Biochemist: One glutamate stands out at this site, a negative charge on a helix right beside a leucine and a phenylalanine. It belongs to our target, NAD(P)H-dependent oxidoreductase subunit E from a Chloroflexota bacterium.

The target sequence is: MHSEHGPHHGRGRSVTLTDQTRAAIQKLVSTYPERRTALLPALKLAQTDAGYLSREAIAEAADVVGVPHSAALELAEFYTMLHTEPVPPALVVVCAQLPCALRGAEELVRDLRAGLREQIGNGLVEIERTSECFGACHRAPMARVGATYCENLDQERRRTLIQELAKA

The starting design, an 83-residue helical minibinder, is: SNRSEEIFMASVPLILDAFEIGEKTDNPKIEKGKKEIKKLFGKMQDMIMNGEADDEEMEELYDRMEKTLDFIVDTYAEELENQ

The two are predicted to dock like this:
């Protein structure tokens, strides 16, 4: 018997563009004298809905920009900043050891979850706590994103981190 | 720089034109031109992403993309005239 949880890693991801994203692309295209110049930023916007570009999302963005679907697909597959297949979520591990907890680890978790709610719901970001020692609790609040340590996550630094992760 | 990013963005219509023509024909000269324009575009992309973009070098790459596209367009036009 297969697991009932198999679809959860894809749950929340849109196959087509949301109305909000489609409208944002339409507005973006109007700022370029040559509409086709807007294709890459339009595809970057389209990618934010699901963290990757489905064939349907590429086709919708191509229609708004005014280029053939096949040309847009070929460019999306060639351009390294665009993902045409689902990507694994970015894993954020927050230090929850007592010294980090005393310096606001739980507030950090709450702020990250609030700022990345869409990305978490779409399976693009996961946030975990750990009691594993990072060896730098005097630089709390801190987290690890993949292999990279993010230290002294005051309000400005966590805002920057949220902005960076929201673009992934 | 802003100019280098503008040059790169302006190259997008050039590569799209090459892709569109490449879909209409199996001509090996056009396929070779498409590979060249993809190589040039990829180099511009790498320079932008690595923070190594220099306006003069980006302009040179753009000019080469234009010449490659001109070759593709001229070759396709000759192909249509020989039909």
């Amino acid at each position: 018997m297969h697991s009932e949880h198999g679809p959860h890693h894809g749950r929340g991801r849109s196959v087509t563009l949301t109305d909000q994203t489609r409208a944002a692309i339409q507005k973006l295209v109007s700022t370029y004298p040559e509409r086709r110049t807007a294709l890459l930023p339009a595809l970057k916007l389209a990618q934010t809905d699901a963290g990757y570009l489905s064939r349907e999302a590429i086709a919708e963005a191509a229609d708004v920009v005014g280029v053939p679907h096949s040309a847009a697909l070929e460019l999306a597959e060639f351009y390294t900043m665009l993902h045409t297949e689902p990507v694994p979520p970015a894993l954020v591990v927050v230090c929850a050891q007592l010294p980090c907890a005393l310096r606001g680890a739980e507030e950090l978790v709450r702020d990250l979850r609030a700022g990345l709610r869409e990305q978490i719901g779409n399976g693009l970001v996961e946030i975990e706590r750990t009691s594993e020692c990072f060896g730098a609790c005097h630089r709390a609040p801190m987290a690890r994103v993949g292999a990279t340590y993010c230290e002294n996550l005051d309000q400005e630094r966590r805002r920057t981190l949220i902005q960076e992760l929201a673009k992934a | 720089s802003n100019r280098s990013e503008e040059i790169f963005m302006a190259s997008v219509p050039l590569i799209l034109d090459a892709f569109e023509i490449g879909e209409k024909t199996d001509n090996p000269k056009i396929e070779k031109g498409k590979k060249e324009i993809k190589k040039l575009f990829g180099k511009m992309q790498d320079m932008i992403m690595n923070g190594e973009a220099d306006d003069e070098e980006m302009e040179e790459l753009y000019d080469r993309m234009e010449k490659t596209l001109d070759f593709i367009v001229d070759t396709y036009a000759e192909e249509l005239e020989n039909q």

How do they meet?

Structural biologist: The binder's first helix lies across the target's Arg36, Thr37, Leu39, Leu40 and Pro41, reaching Ser70, Ala71, Leu75 and that glutamate, Glu74. Its second helix runs from Glu74 past Phe78 to the loop of Tyr79, Thr80 and Met81. All structures and binding outcomes here are computed, and none is measured. Each trial is compared with the reference, the best design so far.

Biochemist: What do the binder replacements P13D and E23Q, both in helix 1, do?

Structural biologist: They make a far poorer predicted binder. Pro13 rests against the target's Arg36 and Thr37; aspartate forms a salt bridge with Arg36 but sits near the like-charged Glu34. Gln23 replaces a similar repulsion from target Glu74 with a hydrogen bond. That makes Asp13 the likelier culprit, though neither is tested alone here.

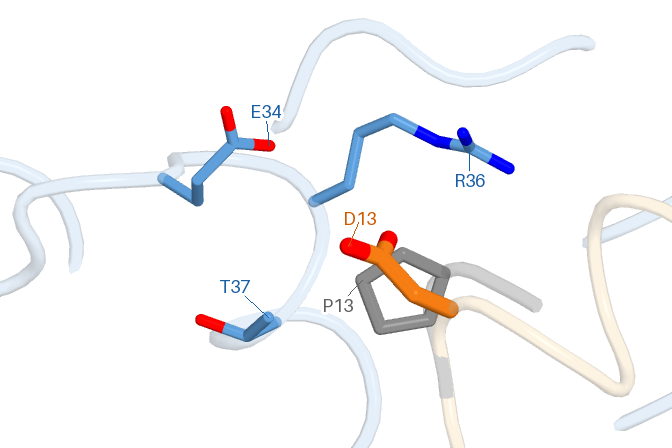
P13D near Glu34, Arg36 and Thr37, with the old side chain gray, the new one orange and target residues blue. Only one of the repeated predictions is pictured each time, with dashes for its possible hydrogen bonds; the text counts only contacts that most of the models share.

Biochemist: And E60K, in helix 3?

Structural biologist: It is an essentially equivalent predicted binder. Neither side chain keeps contact with the target, which probably explains why reversing the charge matters little.

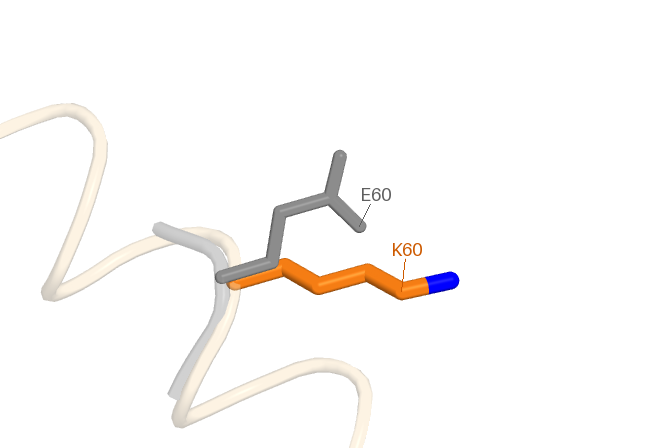
E60K, with no target residue close enough to draw.

Biochemist: What about F19H with K38I, one in each contacting helix?

Structural biologist: The result is a poorer predicted binder. Phe19 covers the target's Ala71, Glu74 and Leu75; histidine hydrogen-bonds to Ser70 and Glu74 but leaves Leu75. Ile38 keeps lysine's contact with target Phe78 without its salt bridge to Glu74. Either loss could contribute.

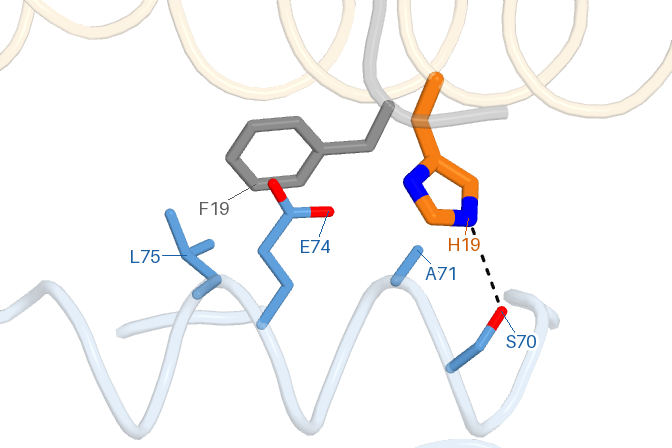
F19H beside the target's Ser70, Ala71, Glu74 and Leu75.

Biochemist: How does K38V fare alone?

Structural biologist: It is a much poorer predicted binder. Valine still touches the target's Phe78 but cannot pair with Glu74. In helix 1, Leu16 also loses target Ala71, and Glu20 loses Arg36 and Pro68, so the effect may spread beyond one salt bridge.

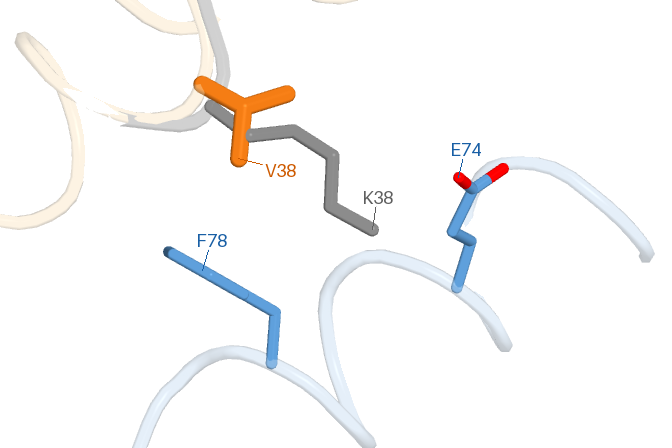
K38V beside the target's Glu74 and Phe78.

Biochemist: Suppose we combine A10V, V12T and K38A?

Structural biologist: Again we have a far poorer predicted binder. Position 10 only grazes the target's Thr37 either way. Threonine loses Val12's contact with target Leu40, perhaps because a hydroxyl suits that greasy spot badly. Ala38 touches Phe78 but forfeits the Glu74 bridge. Their effects cannot be separated.

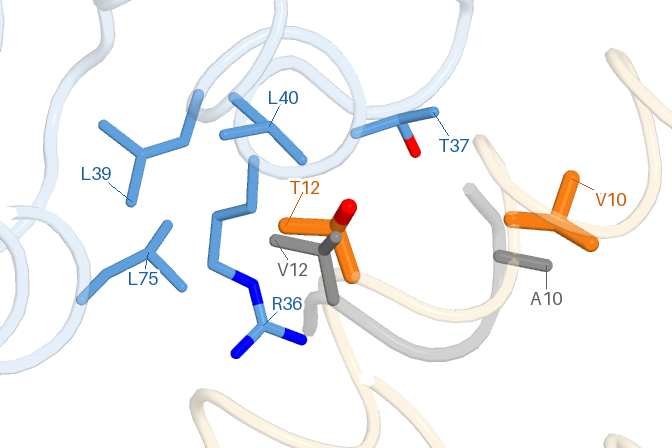
V12T and A10V near the target's Arg36, Thr37, Leu39, Leu40 and Leu75.

Biochemist: What comes of F8L in helix 1 and E31K in helix 2?

Structural biologist: This is a better predicted binder and becomes the reference. Leucine meets the target's Leu40 and Tyr79 as phenylalanine does, while position 31 has no lasting contact either way. The binder's Val12 gains Leu39 and Pro13 gains Glu34, but Glu20 and Glu23 lose contacts. None of this clearly explains the improvement or credits either replacement.

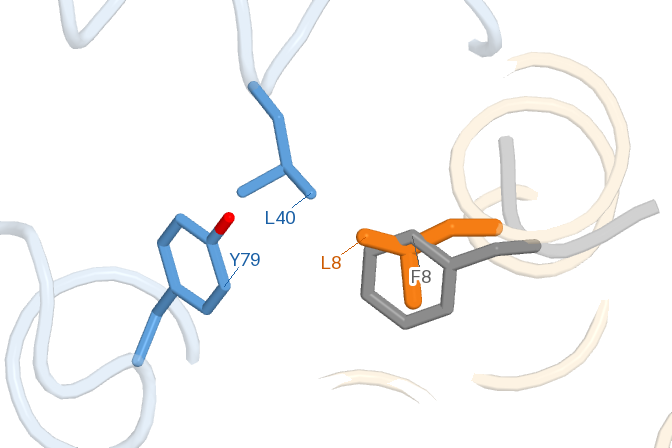
F8L beside the target's Leu40 and Tyr79.

Biochemist: And Q45V, further along helix 2?

Structural biologist: Valine gives a poorer predicted binder. Gln45 touches the target's Tyr79 and hydrogen-bonds to Thr80, backbone included; valine retains only Tyr79. Its branched shape may fit awkwardly here, and binder Leu16 also slips off Ala71.

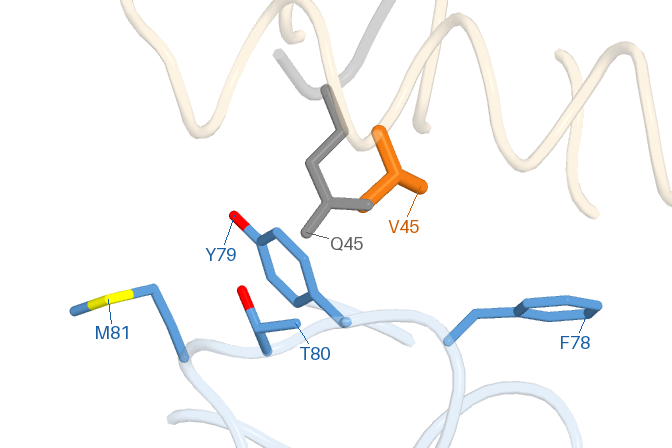
Q45V near the target's Phe78, Tyr79, Thr80 and Met81.

Biochemist: What happens with L16V, F41Y and M49W?

Structural biologist: Together they yield a much poorer predicted binder. Leu16 reaches the target's Arg36, Leu39 and Ala71, which the shorter valine merely brushes. Tyr41 keeps phenylalanine's contacts with target Leu75 and Phe78 but loses Leu40, and Trp49 stays against Met81. Thinner hydrophobic packing is a plausible shared cause.

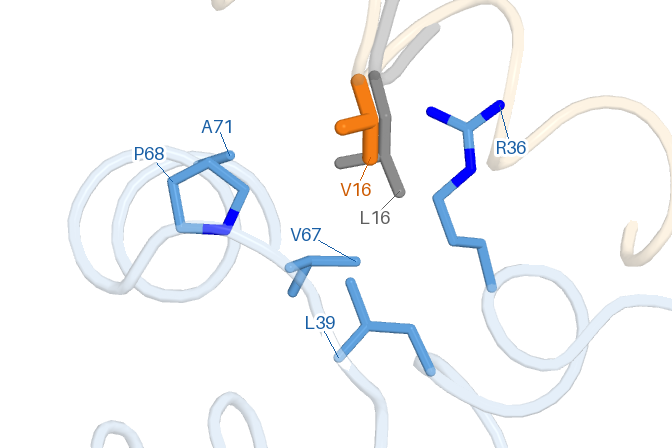
L16V among the target's Arg36, Leu39, Val67, Pro68 and Ala71.

Biochemist: Does M49Y by itself change anything?

Structural biologist: It is neither a better nor a poorer predicted binder. Tyrosine leans on the target's Met81 just as methionine does, suggesting room for a ring.

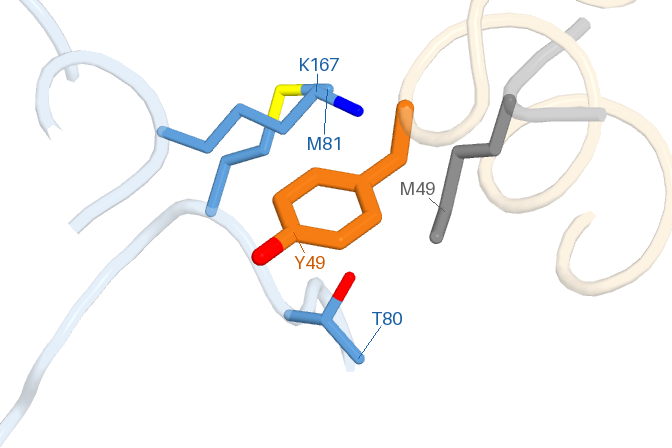
M49Y near the target's Thr80, Met81 and Lys167.

Biochemist: What about L8A?

Structural biologist: That makes it a poorer predicted binder. Alanine cannot reach the target's Leu40 or Tyr79, and binder residues 12, 16 and 19 each lose a contact too. Bulk at position 8 seems to help seat the helix.

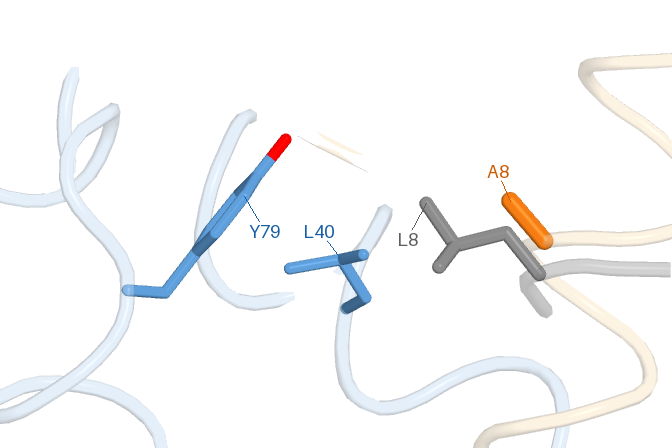
L8A near the target's Leu40 and Tyr79.

Biochemist: And K38I on its own?

Structural biologist: It is a comparable predicted binder, so the reference keeps lysine. Isoleucine holds the target's Phe78 and loses the Glu74 bridge, which is therefore apparently dispensable here. Valine's result may reflect its smaller size or the earlier reference; the contacts do not settle it.

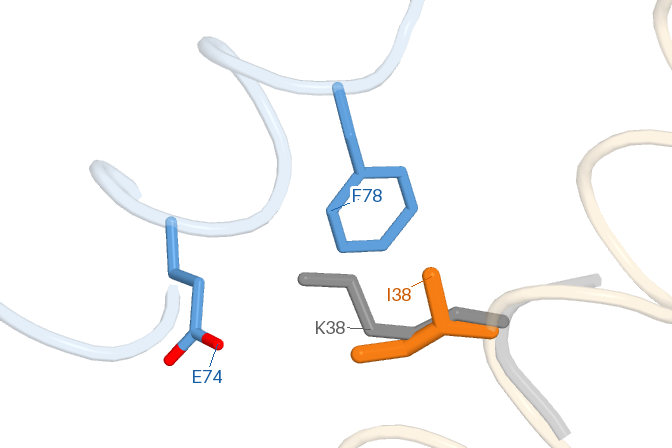
K38I beside the target's Glu74 and Phe78.

Biochemist: How do A10L, D17P and Q45Y turn out?

Structural biologist: They produce a far poorer predicted binder, with no reliable placement on the target. Ala10 makes little contact, but the others remove Asp17's salt bridge to target Arg36 and Gln45's bonds to Thr80. Proline may also distort helix 1, since it lacks a backbone hydrogen-bond donor.

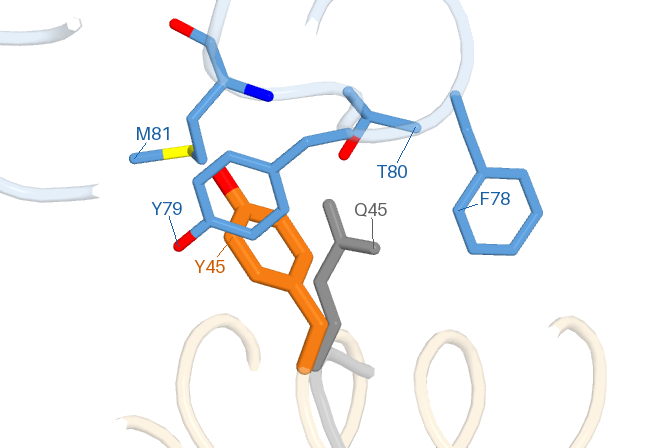
Q45Y laid onto the earlier design's pose, near the target's Phe78, Tyr79, Thr80 and Met81.

Biochemist: What of V12I, P13D and K38P?

Structural biologist: This variant is a much poorer predicted binder, and it docks differently. Ile12 shifts from the target's Leu39 and Leu40 to Leu40, Pro41 and Lys44. Asp13 leaves Glu34, Arg36 and Thr37, only skimming Lys44, while Pro38 abandons Glu74 and Phe78 for Thr31 and Tyr32. A proline inside helix 2 is one suspect, and Asp13 another.

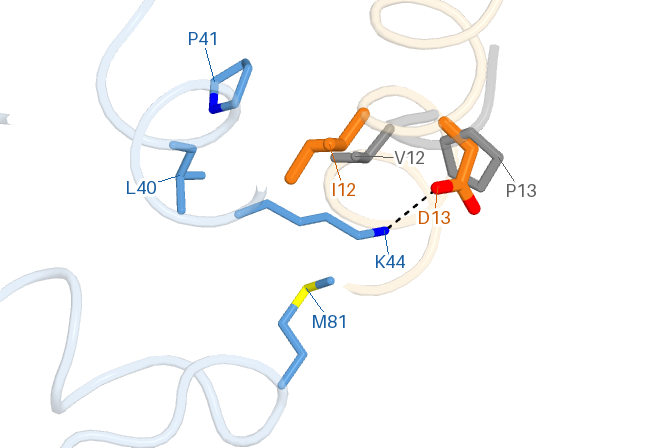
V12I and P13D, with the old binder laid onto the new pose, near the target's Leu40, Pro41, Lys44 and Met81.

Biochemist: And M9S, early in helix 1?

Structural biologist: A poorer predicted binder results. Met9 lies against the target's Tyr32 and Pro41, whereas serine scarcely reaches Thr37 and Pro41. Those two rings probably favor a long nonpolar partner.

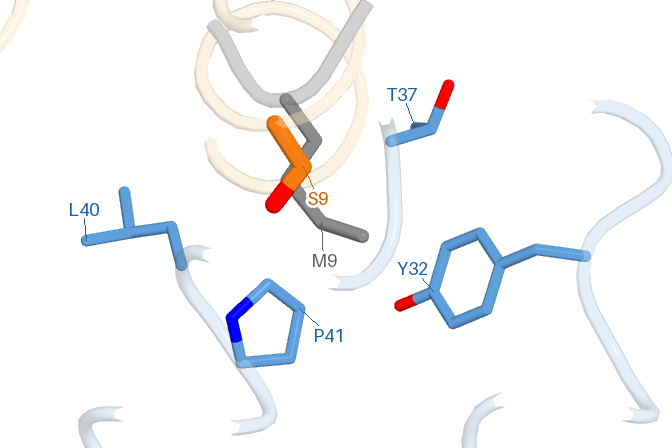
M9S near the target's Tyr32, Thr37, Leu40 and Pro41.

Biochemist: What follows from P13Y, K38M and Q45W?

Structural biologist: We get a far poorer predicted binder whose position cannot be confidently modelled. Large rings might crowd the target's Thr37, where Pro13 sits, or Tyr79 and Thr80, where Gln45 sits. Met38 also lacks the charge to pair with Glu74. The cause remains open.

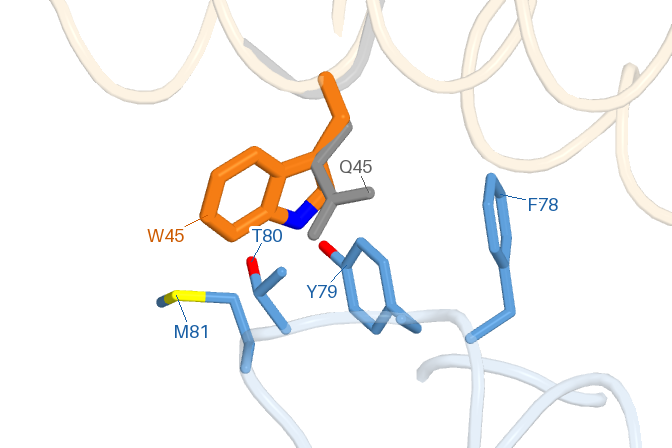
Q45W laid onto the earlier design's pose, near the target's Phe78, Tyr79, Thr80 and Met81.

Biochemist: How about Q45G?

Structural biologist: Glycine makes a better predicted binder, our new reference. It gives up glutamine's hydrogen bonds to the target's Thr80 and hardly touches Tyr79, yet the binder's Ile15 and Phe19 both gain Phe78. Removing the side chain may let the helices settle closer. Valine loses the same bonds, so its problem is more likely fit.

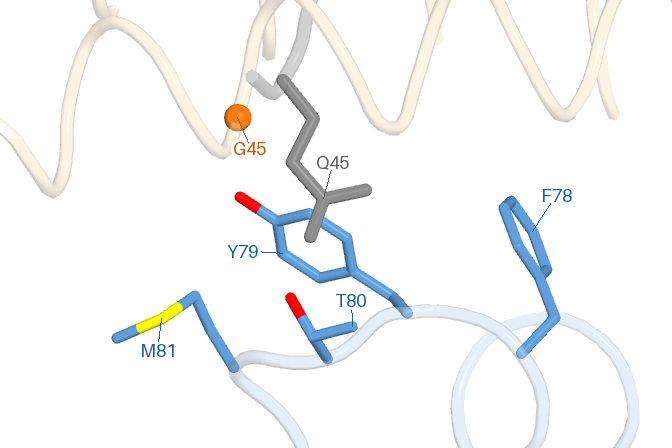
Q45G near the target's Phe78, Tyr79, Thr80 and Met81.

Biochemist: What do L8F, F19I and E23H do?

Structural biologist: They give a better predicted binder, and all are carried forward. In the reference, Leu8 now touches only the target's Leu40; phenylalanine adds Tyr79. Ile19 retains Ala71, Glu74 and Leu75 but releases Phe78. His23 keeps glutamate's hydrogen bond to Ser70 and replaces repulsion from Glu74 with another. That chemistry looks favorable, but no replacement is isolated.

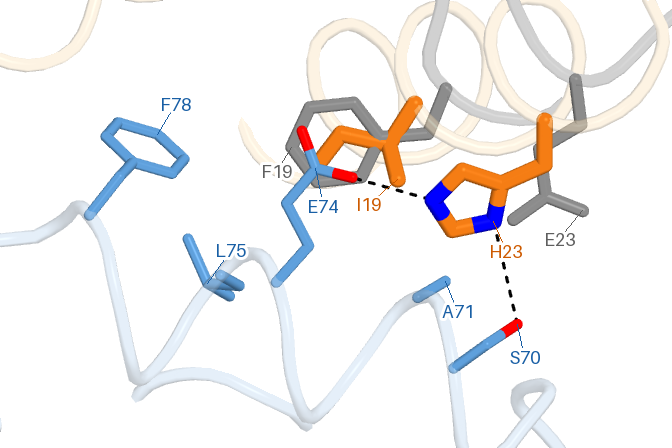
F19I and E23H near the target's Ser70, Ala71, Glu74, Leu75 and Phe78.

Biochemist: And H23Q?

Structural biologist: It is about as good a predicted binder, so histidine stays. Glutamine also hydrogen-bonds to the target's Ser70 and Glu74, adding a bond to Ser70's backbone. Either polar group seems adequate, which also points toward Asp13 in the first trial.

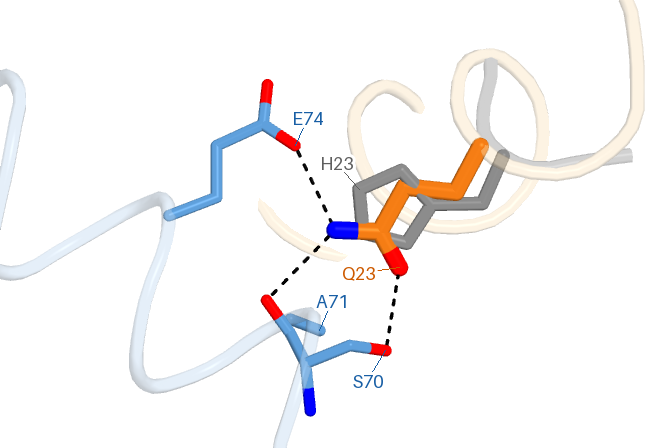
H23Q beside the target's Ser70, Ala71 and Glu74.

Biochemist: Which design is best overall?

Structural biologist: The one carrying F19I, E23H, E31K and Q45G, with Phe8 restored. It is a far better predicted binder than the start, and its interface is confidently modelled.

Its sequence is: SNRSEEIFMASVPLILDAIEIGHKTDNPKIKKGKKEIKKLFGKMGDMIMNGEADDEEMEELYDRMEKTLDFIVDTYAEELENQ

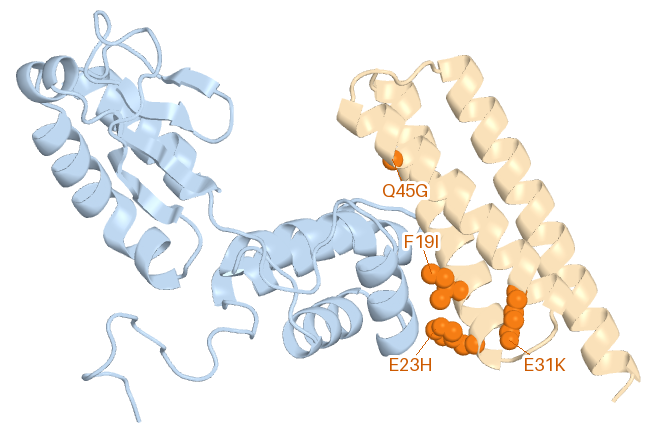
The final complex, with the target pale blue, the binder pale orange and side chains differing from the start as orange spheres.

Biochemist: So what does this target want from a binder?

Structural biologist: The predictions favor a hydrophobic center: leucine or phenylalanine at binder position 8 for the target's Leu40 and Tyr79, and methionine at 9 for Tyr32 and Pro41. The binder's Val12, Ile15, Leu16, Ile19 and Phe41 continue that surface over Leu39, Leu40, Leu75 and Phe78, though none is tested singly. Methionine or tyrosine at 49 suits target Met81.

Around the edge, they favor histidine or glutamine at 23 for the target's Ser70 and Glu74, lysine or isoleucine at 38 against Phe78, and glycine at 45 beside Tyr79. The best design also pairs its Asp17 and Glu20 with target Arg36, and its Lys34 and Lys38 with Glu74.

They disfavor small side chains at binder positions 8 and 9, and valine at 38 or 45. Less certainly, because these only appear in combinations, they argue against aspartate at 13, large rings at 13 or 45, and new prolines within the helices.